A tyrosine on one of the target's strands was the landmark of this site, with the binder's first helix and the loop after it gathered around its ring. The target was a T9SS type A sorting domain-containing protein from the Bacteroidota/Chlorobiota group, possibly just one domain of it, and the design was a 65-residue minibinder. All structures and binding effects here were predicted by computation, and none was measured in a laboratory.

Target sequence: MTACDSQQQQDEFVSSASDTPSGFVRTDSNGAIVDDDKDDWRIAPIYGGKVRLDPPYPNPATVDFVTIPVTILEFNSIQGGLSLRARDASGNLRTLDDILDSSDPGAYIFRFSPALLARTGLIRLFIFDRLGELVSYGDLMVE

Starting binder: QLSEEEEREELERYYRRAIAHFVKRGREFTDKEYRIAKRYFVRALAEYGGVSEEFVERVYEEVLQ

The two are predicted to dock like this:
């Protein structure tokens, strides 16, 4: 295909989110990146330039709350908010945290306890908009 | 059809609004969460507007006055 197709890029992004996790961005408790993974926490093509994520910290997670910084850059780009989700042991998506009022540009955070995941190991997390569209995904190592 | 001055003024209005919103929301953050979120926010705004982080910090200080 010679023309750029952002929906095709979005479909590929969504497909990649179903892959088995293989790495993660290692961060310390102050949010500094210790070991990067450029495939994690990328912004979906349809949200490019509108939303920015920074990696969850701390990663690996143990008992402390995990924080994911989110910057919204454009008015009305994320109407109705964002939802952070992970699959539970039965494979069902479970909400870890929501950002409910995200219509204005600004800085936001997701914050959740790793205890909500009810398991250890490498776990894929997903961020969705109100309509169920994938905004980002990435991996958390729970110890 | 905005002049450079008008574009700069519109950017500064945008920053003031976004920063004010963050300061209000940040009252619910811990001190550590706020400091880290602010660092990433300032960097993101600077990149978005094509200006230095120092310029964004200056607007931030004006909002707090």
């Amino acid at each position: 295909m010679t023309a750029c197709d952002s929906q095709q890029q979005q479909d590929e992004f969504v497909s990649s989110a179903s892959d088995t996790p293989s790495g993660f961005v290692r961060t310390d408790s102050n949010g500094a990146i210790v070991d990067d993974d450029k495939d994690d926490w990328r912004i979906a093509p349809i949200y490019g330039g509108k939303v920015r994520l920074d990696p969850p910290y701390p990663n690996p997670a143990t008992v402390d709350f995990v924080t994911i910084p989110v910057t919204i850059l454009e008015f009305n780009s994320i109407q109705g908010g964002l939802s952070l989700r992970a699959r539970d042991a039965s494979g069902n998506l479970r909400t870890l945290d929501d950002i409910l009022d995200s219509s204005d540009p600004g800085a936001y955070i997701f914050r959740f306890s790793p205890a909500l995941l009810a398991r250890t190991g490498l776990i894929r997390l997903f961020i969705f908009d109100r309509l169920g569209e994938l905004v980002s995904y990435g991996d958390l190592m729970v110890e | 059809q905005l002049s450079e001055e008008e574009e700069r003024e519109e950017l500064e209005r945008y920053y003031r609004r976004a920063i004010a919103h963050f300061v209000k929301r940040g009252r619910e953050f811990t001190d550590k969460e706020y400091r880290i979120a602010k660092r990433y926010f300032v960097r993101a705004l600077a990149e978005y507007g094509g200006v230095s982080e120092e310029f964004v910090e200056r607007v931030y200080e004006e909002v707090l006055q």

That tyrosine was the target's Tyr108, on the strand running from Gly106 through Ile109. The binder's second helix reached across neighbouring strands toward the target's Asp54 and Arg52. Each variant was compared with the template, meaning the best design up to that point. Substituted residues always belong to the binder, and the partners they touched belong to the target.

Lys32Val+Tyr40Asn changed two residues of helix 2. Lys32 had hydrogen bonded to the backbone of the target's Ser29, while Tyr40 had bonded to the Gly31 backbone and rested on Asp54 and Pro69. The variant was predicted to lose a great deal of affinity. Val32 only grazed the target, Asn40 bonded to Asp54 instead, and the binder's Arg39 lost its bond to the Asn30 backbone. Loosening the hold on that target loop may have mattered, but neither substitution could be blamed individually.

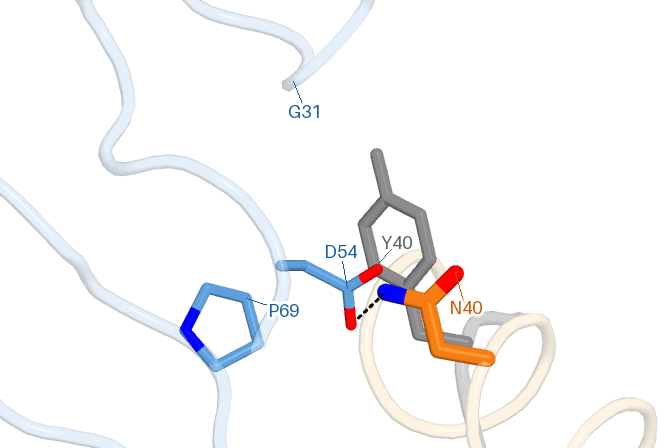
Tyr40Asn near the target's Gly31, Asp54 and Pro69, with the old side chain gray, the new one orange and target residues blue. In every panel, a dashed line is a polar contact in that particular model; only those that persist from model to model count as bonds in the text.

Phe41Pro replaced a helix 2 ring that lay against Thr71, Gly106 and Ala107. It produced a large loss in predicted binding, and the variant could not be placed on the target with confidence. Proline probably both disturbed the helix and left that surface uncovered.

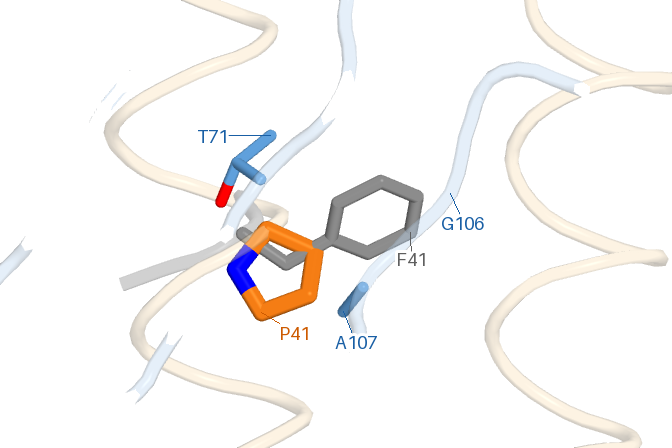
Phe41Pro laid onto the earlier design's pose, with the target's Thr71, Gly106 and Ala107.

His21Thr, in helix 1, removed a ring that had pressed against Asp104 and hydrogen bonded to Tyr108. Relative to the template, it made the design a better predicted binder. Thr21 itself only brushed the target, but the binder's Tyr14 gained packing on Leu73 and its Arg25 bonded to the Asp101 backbone. A smaller side chain may have let the helix settle more comfortably. This variant became the template.

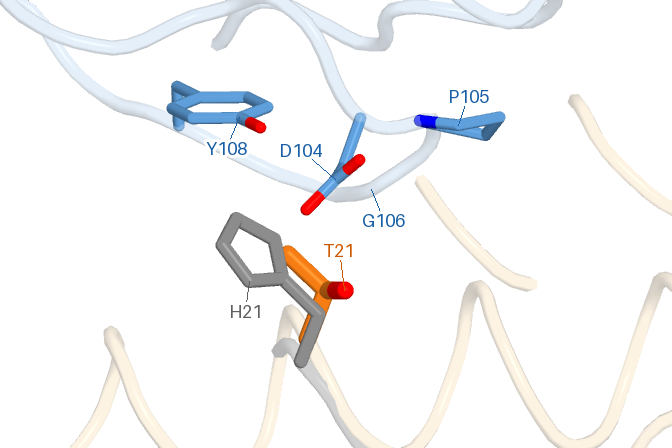
His21Thr beside the target's Asp104, Pro105, Gly106 and Tyr108.

Glu47Asn+Tyr48Leu altered the far end of helix 2, where Glu47 had formed a salt bridge with Arg52 and Tyr48 had lain on Leu73 and Glu74. Predicted affinity fell sharply, and no reliable binding pose emerged. Losing a complementary charge and an aromatic ring together plausibly unmoored this end, though their shares could not be separated.

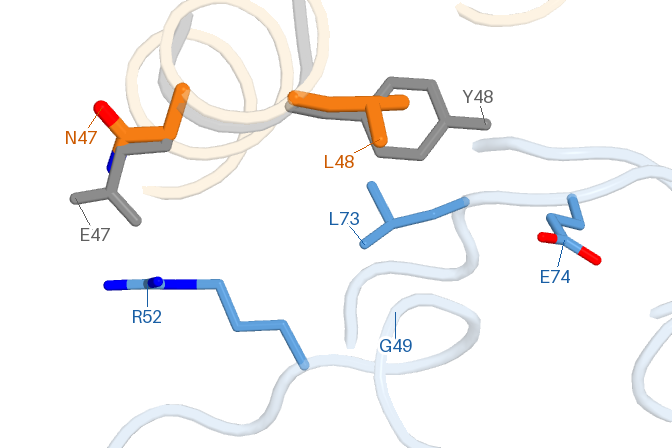
Glu47Asn and Tyr48Leu with the target's Gly49, Arg52, Leu73 and Glu74.

Phe29Pro fell in the binder's connecting loop, whose phenylalanine had covered Tyr108 and Ile109. Introduced into the template, it caused a large drop in modelled binding and left the pose uncertain. Proline is often at home in loops, but it presumably lacked the reach to cover those side chains.

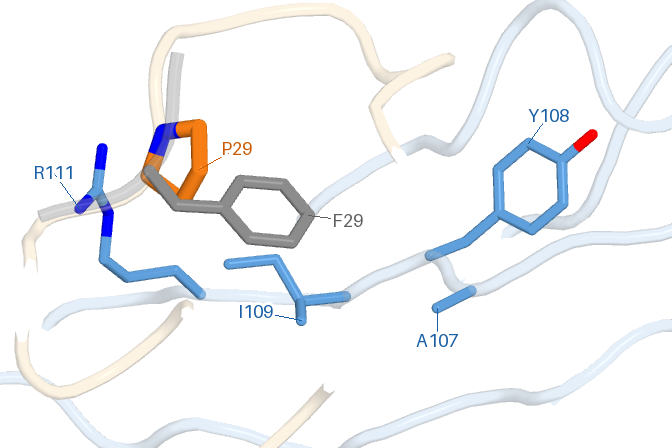
Phe29Pro near the target's Ala107, Tyr108, Ile109 and Arg111.

Leu45Ile rebranched a helix 2 side chain that had only skimmed Leu73. The result was a roughly equivalent binder by prediction, so the template stayed. Ile45 lightly touched Thr71 and Leu73, while the binder's Phe41 lost its packing on Thr71 and its Arg39 lost the Asn30 bond. Neither contact appeared essential.

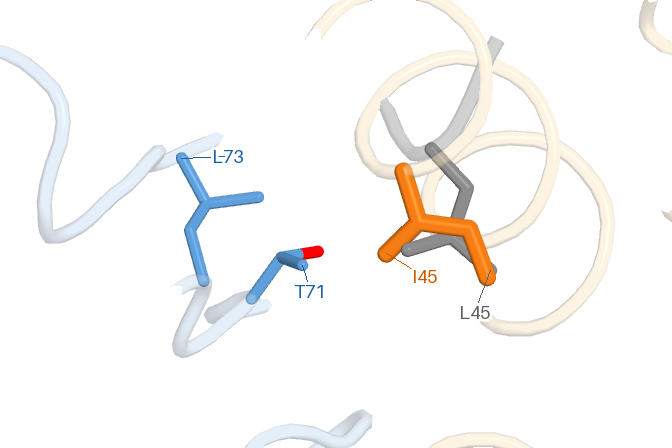
Leu45Ile beside the target's Thr71 and Leu73.

Phe29Trp+Arg43Glu combined a loop substitution with one in helix 2. Phe29 had sat on Tyr108 and Ile109, and Arg43 had lain against the similarly charged Arg52. The variant was predicted to gain affinity. Trp29 kept both partners and extended onto Ala107, while Glu43 formed a salt bridge with Arg52. Broader hydrophobic cover and attraction in place of repulsion were both reasonable explanations, but neither was tested alone. Both substitutions entered the template.

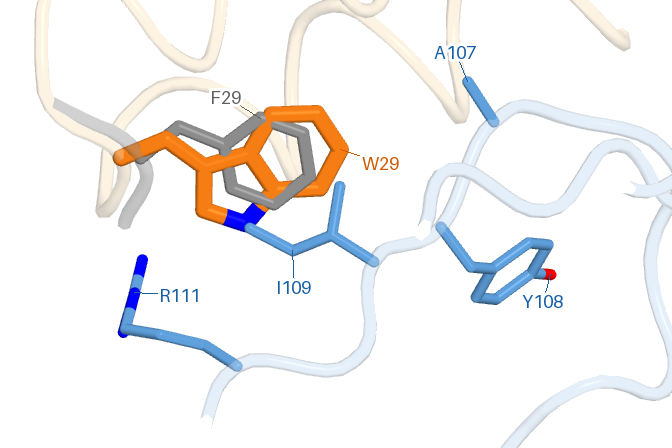
Phe29Trp with the target's Ala107, Tyr108, Ile109 and Arg111.

Ala20Pro changed a helix 1 residue that had no consistent contact with the target. It brought a large loss in computed binding. Pro20 also stayed clear of the target, while the binder's Glu33 gained packing on Arg111 and its Tyr48 slipped off Glu74. Those small shifts explained little. More likely proline, which lacks the backbone NH a helix needs, distorted the scaffold holding the contact residues.

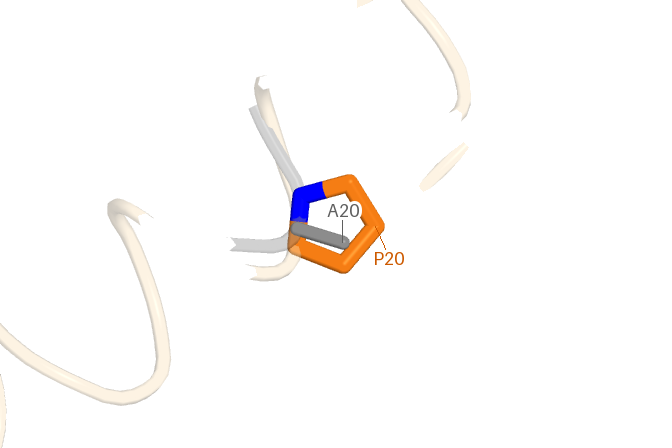
Ala20Pro, with no target residue close enough to be drawn.

Tyr48Trp enlarged the ring that had rested on Leu73 and Glu74. Relative to the template, it made the design a much poorer predicted binder. Trp48 kept only Leu73, the binder's Trp29 lost Ala107, and its Tyr14 gained a bond to the Glu74 backbone. Such distant changes suggested that the bulkier ring shifted the binder's seating, although the contacts did not clearly account for so large a penalty.

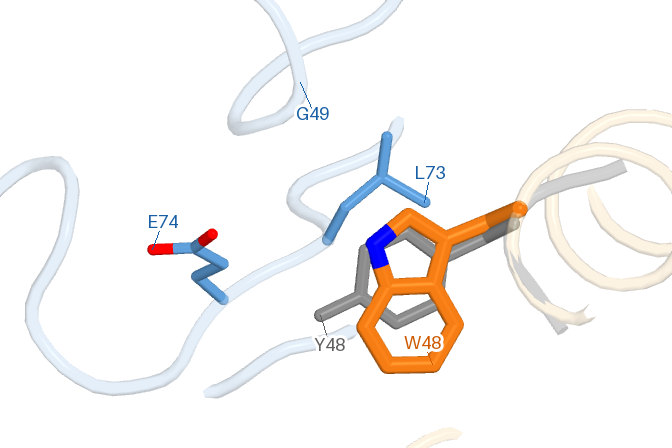
Tyr48Trp near the target's Gly49, Leu73 and Glu74.

Tyr40Ala stripped away the side chain that had bonded to the Gly31 backbone and packed on Asp54 and Pro69. The variant was expected to keep about the template's affinity and was not adopted. Ala40 touched only Asp54, so the tyrosine's other contacts seemed dispensable. The earlier loss with Lys32Val+Tyr40Asn therefore probably came from Val32, from asparagine specifically, or from their combination.

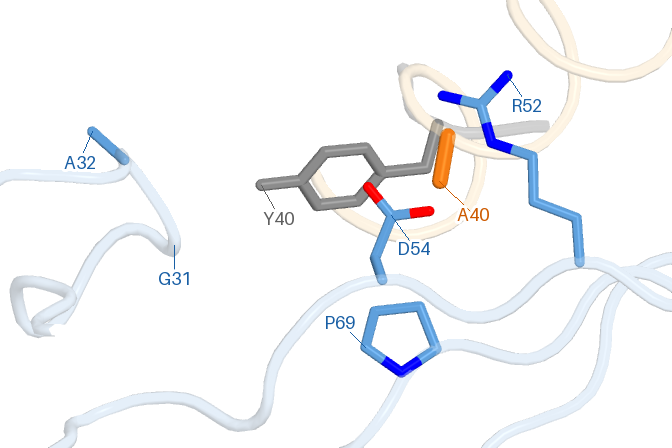
Tyr40Ala with the target's Gly31, Ala32, Arg52, Asp54 and Pro69.

Arg25Lys+Ile36Phe involved both helices. Arg25 had lain along Tyr108, and Ile36 had nestled against Asn30 and Tyr57. Together the substitutions produced a large loss in predicted binding. Yet Lys25 kept Tyr108 and added a salt bridge with Asp101, and Phe36 added Gly31 and Pro69 to the old partners. The contacts did not explain the loss, though the phenyl ring may have crowded the target's loop.

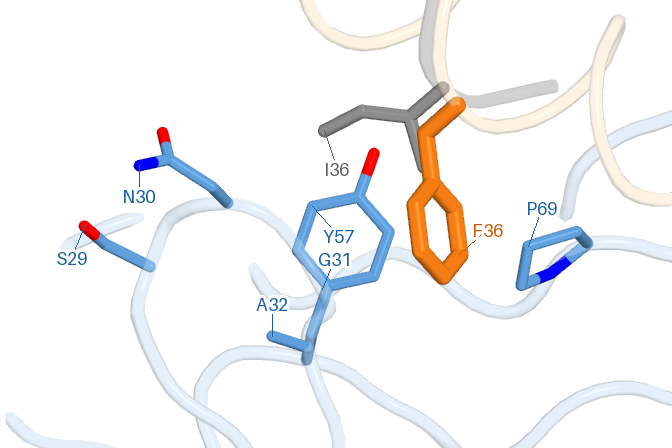
Ile36Phe among the target's Ser29, Asn30, Gly31, Ala32, Tyr57 and Pro69.

Arg25Pro replaced the same arginine over Tyr108, late in helix 1. By prediction, this made the design a far poorer binder. Pro25 had no lasting target contact. The binder's Arg27 instead paired with Asp97 and touched Ile109, but also approached the positive Arg111. Proline seemed to have rearranged the end of the helix and its loop, besides giving up the contact with Tyr108.

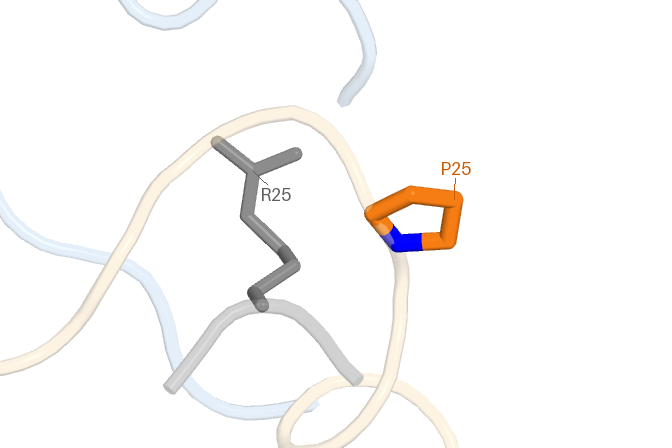
Arg25Pro with the old binder laid onto the new pose, and no target residue near enough to draw.

Phe41Ser+Tyr48Phe changed two rings in helix 2, the first previously seated by Thr71, Gly106 and Ala107 and the second on Leu73 and Glu74. The variant was predicted to lose much of its affinity. Phe48 kept both partners, whereas Ser41 reached only Ala107. Elsewhere, the binder's Trp29 left Ala107 and its Glu47 lost the Arg52 salt bridge, although Thr21 and Arg25 found new hydrogen bonds. A poorly filled space at position 41 was the likelier cause, but the missing tyrosine hydroxyl could not be excluded.

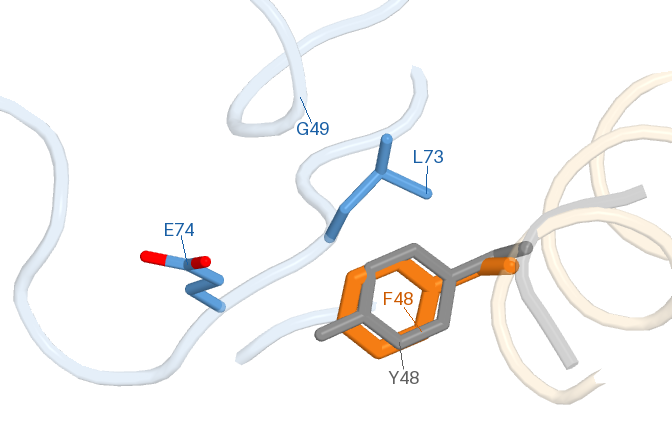
Tyr48Phe beside the target's Gly49, Leu73 and Glu74.

Phe22Leu+Arg25Asn shortened two helix 1 side chains, which had packed on Ala107 and Tyr108 respectively. Introduced into the template, the pair produced a gain in modelled binding. Leu22 and Asn25 retained those partners, and Asn25 also bonded to the Ala107 backbone. The binder's Thr21 now bonded to the Pro105 backbone and packed on Pro105 and Tyr108, while its Phe41 lost Thr71. The smaller residues apparently let the helix approach the target's exposed backbone. The credit belonged to the pair, and both were carried forward.

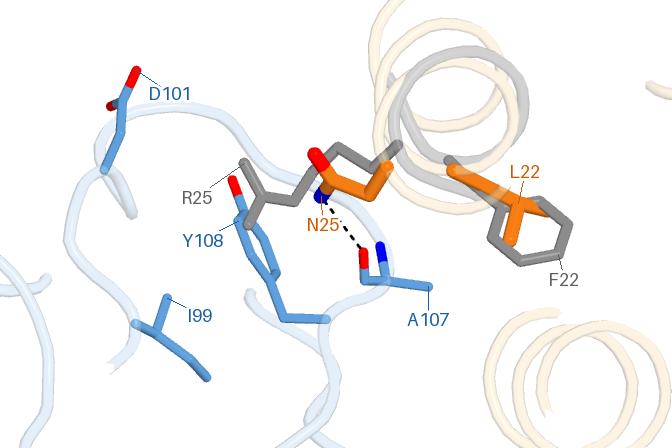
Phe22Leu and Arg25Asn with the target's Ile99, Asp101, Ala107 and Tyr108.

Asn25Lys+Ile36Val replaced the asparagine engaging Ala107 and Tyr108, and trimmed the isoleucine against Asn30 and Tyr57. This gave an about equivalent predicted binder, leaving the template unchanged. Lys25 kept Tyr108 and traded the Ala107 bond for a backbone hydrogen bond and a salt bridge with Asp101. Val36 held only Tyr57. Since lysine was tolerated here, Phe36 became the stronger suspect in Arg25Lys+Ile36Phe, although the templates differed.

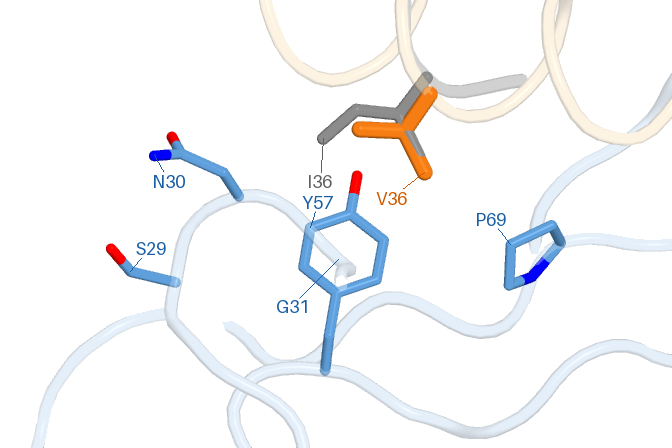
Ile36Val near the target's Ser29, Asn30, Gly31, Tyr57 and Pro69.

Tyr14Glu+Arg39Gln removed a helix 1 tyrosine that had bonded to the Leu73 backbone and packed on Leu73 and Pro105, along with an arginine that by then had no regular partner. Predicted affinity stayed about level, and the template was kept. Neither new residue engaged the target consistently. The binder's Arg17 left Phe75, and its Tyr48 exchanged Glu74 for Gly49. This edge of the interface appeared to contribute less than its contacts suggested.

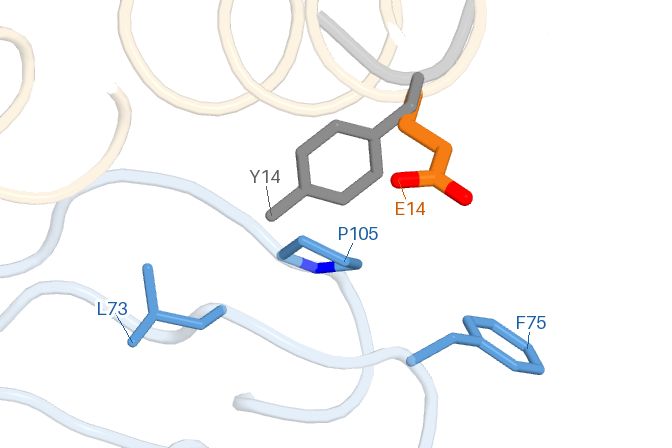
Tyr14Glu with the target's Leu73, Phe75 and Pro105.

Ala18Leu+Arg39Ala enlarged a helix 1 residue resting on Pro105 and cut back the unpartnered Arg39. The pair produced essentially no net change in computed binding and was not retained. Leu18 reached Gly106 as well as Pro105, Ala39 remained unengaged, and the binder's Glu43 gained packing on Arg52. Its Tyr14 lost Pro105 and its Tyr48 lost Glu74, so the extra bulk may simply have redistributed the packing.

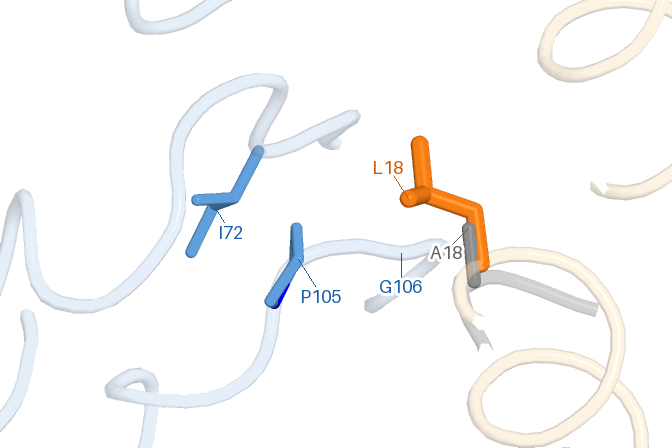
Ala18Leu beside the target's Ile72, Pro105 and Gly106.

Tyr40Pro put proline into helix 2 in place of the ring contacting Gly31, Asp54 and Pro69. Relative to the template, the design was predicted to be a roughly equivalent binder, and it was not adopted. Like alanine, Pro40 touched only Asp54, again suggesting that the ring was optional. The contacts did not reveal why the helix tolerated proline here.

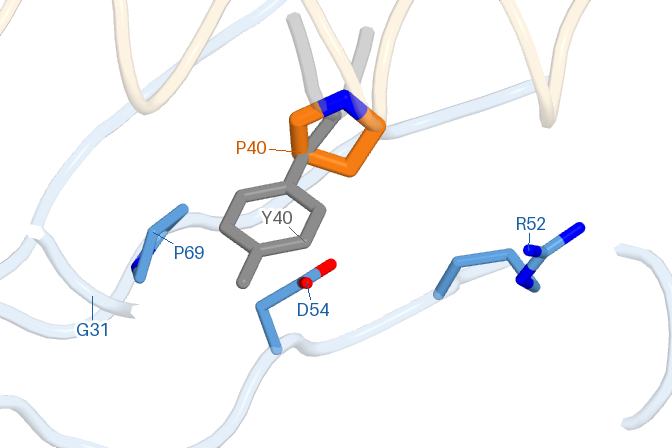
Tyr40Pro with the target's Gly31, Arg52, Asp54 and Pro69.

The best design overall carried His21Thr+Phe22Leu+Arg25Asn+Phe29Trp+Arg43Glu. It was predicted to bind far better than the starting design, with a confidently modelled interface.

Final binder: QLSEEEEREELERYYRRAIATLVKNGREWTDKEYRIAKRYFVEALAEYGGVSEEFVERVYEEVLQ

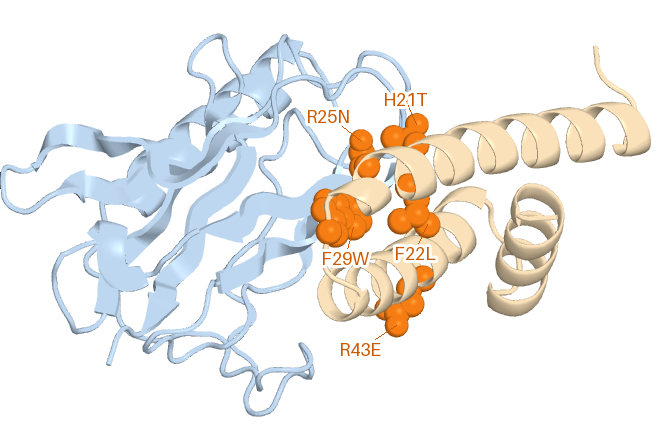
The whole final complex, with the target pale blue, the binder pale orange and side chains that differ from the start as orange spheres.

Taken together, the predictions favored a close fit along the target's Pro105 to Ile109 stretch. On the binder, that meant large aromatics at 29 and 41, threonine at 21, and leucine at 22 paired with a polar residue at 25 that could lie on Tyr108 and reach the target's backbone. They also favored glutamates at 43 and 47 facing the target's Arg52, tyrosine at 48 over its Leu73, and a modest aliphatic residue at 36 against its Tyr57, though the evidence for 36, 43 and 47 came only from paired substitutions. Binder positions 14, 18, 39 and 45 accepted the substitutions tried, and 40 accepted alanine or proline.

The predictions argued against proline at 20, 25, 29 or 41 and tryptophan at 48. Less directly, they disfavored serine at 41, phenylalanine at 36, a positive charge beside the target's Arg52, and the Lys32Val+Tyr40Asn combination.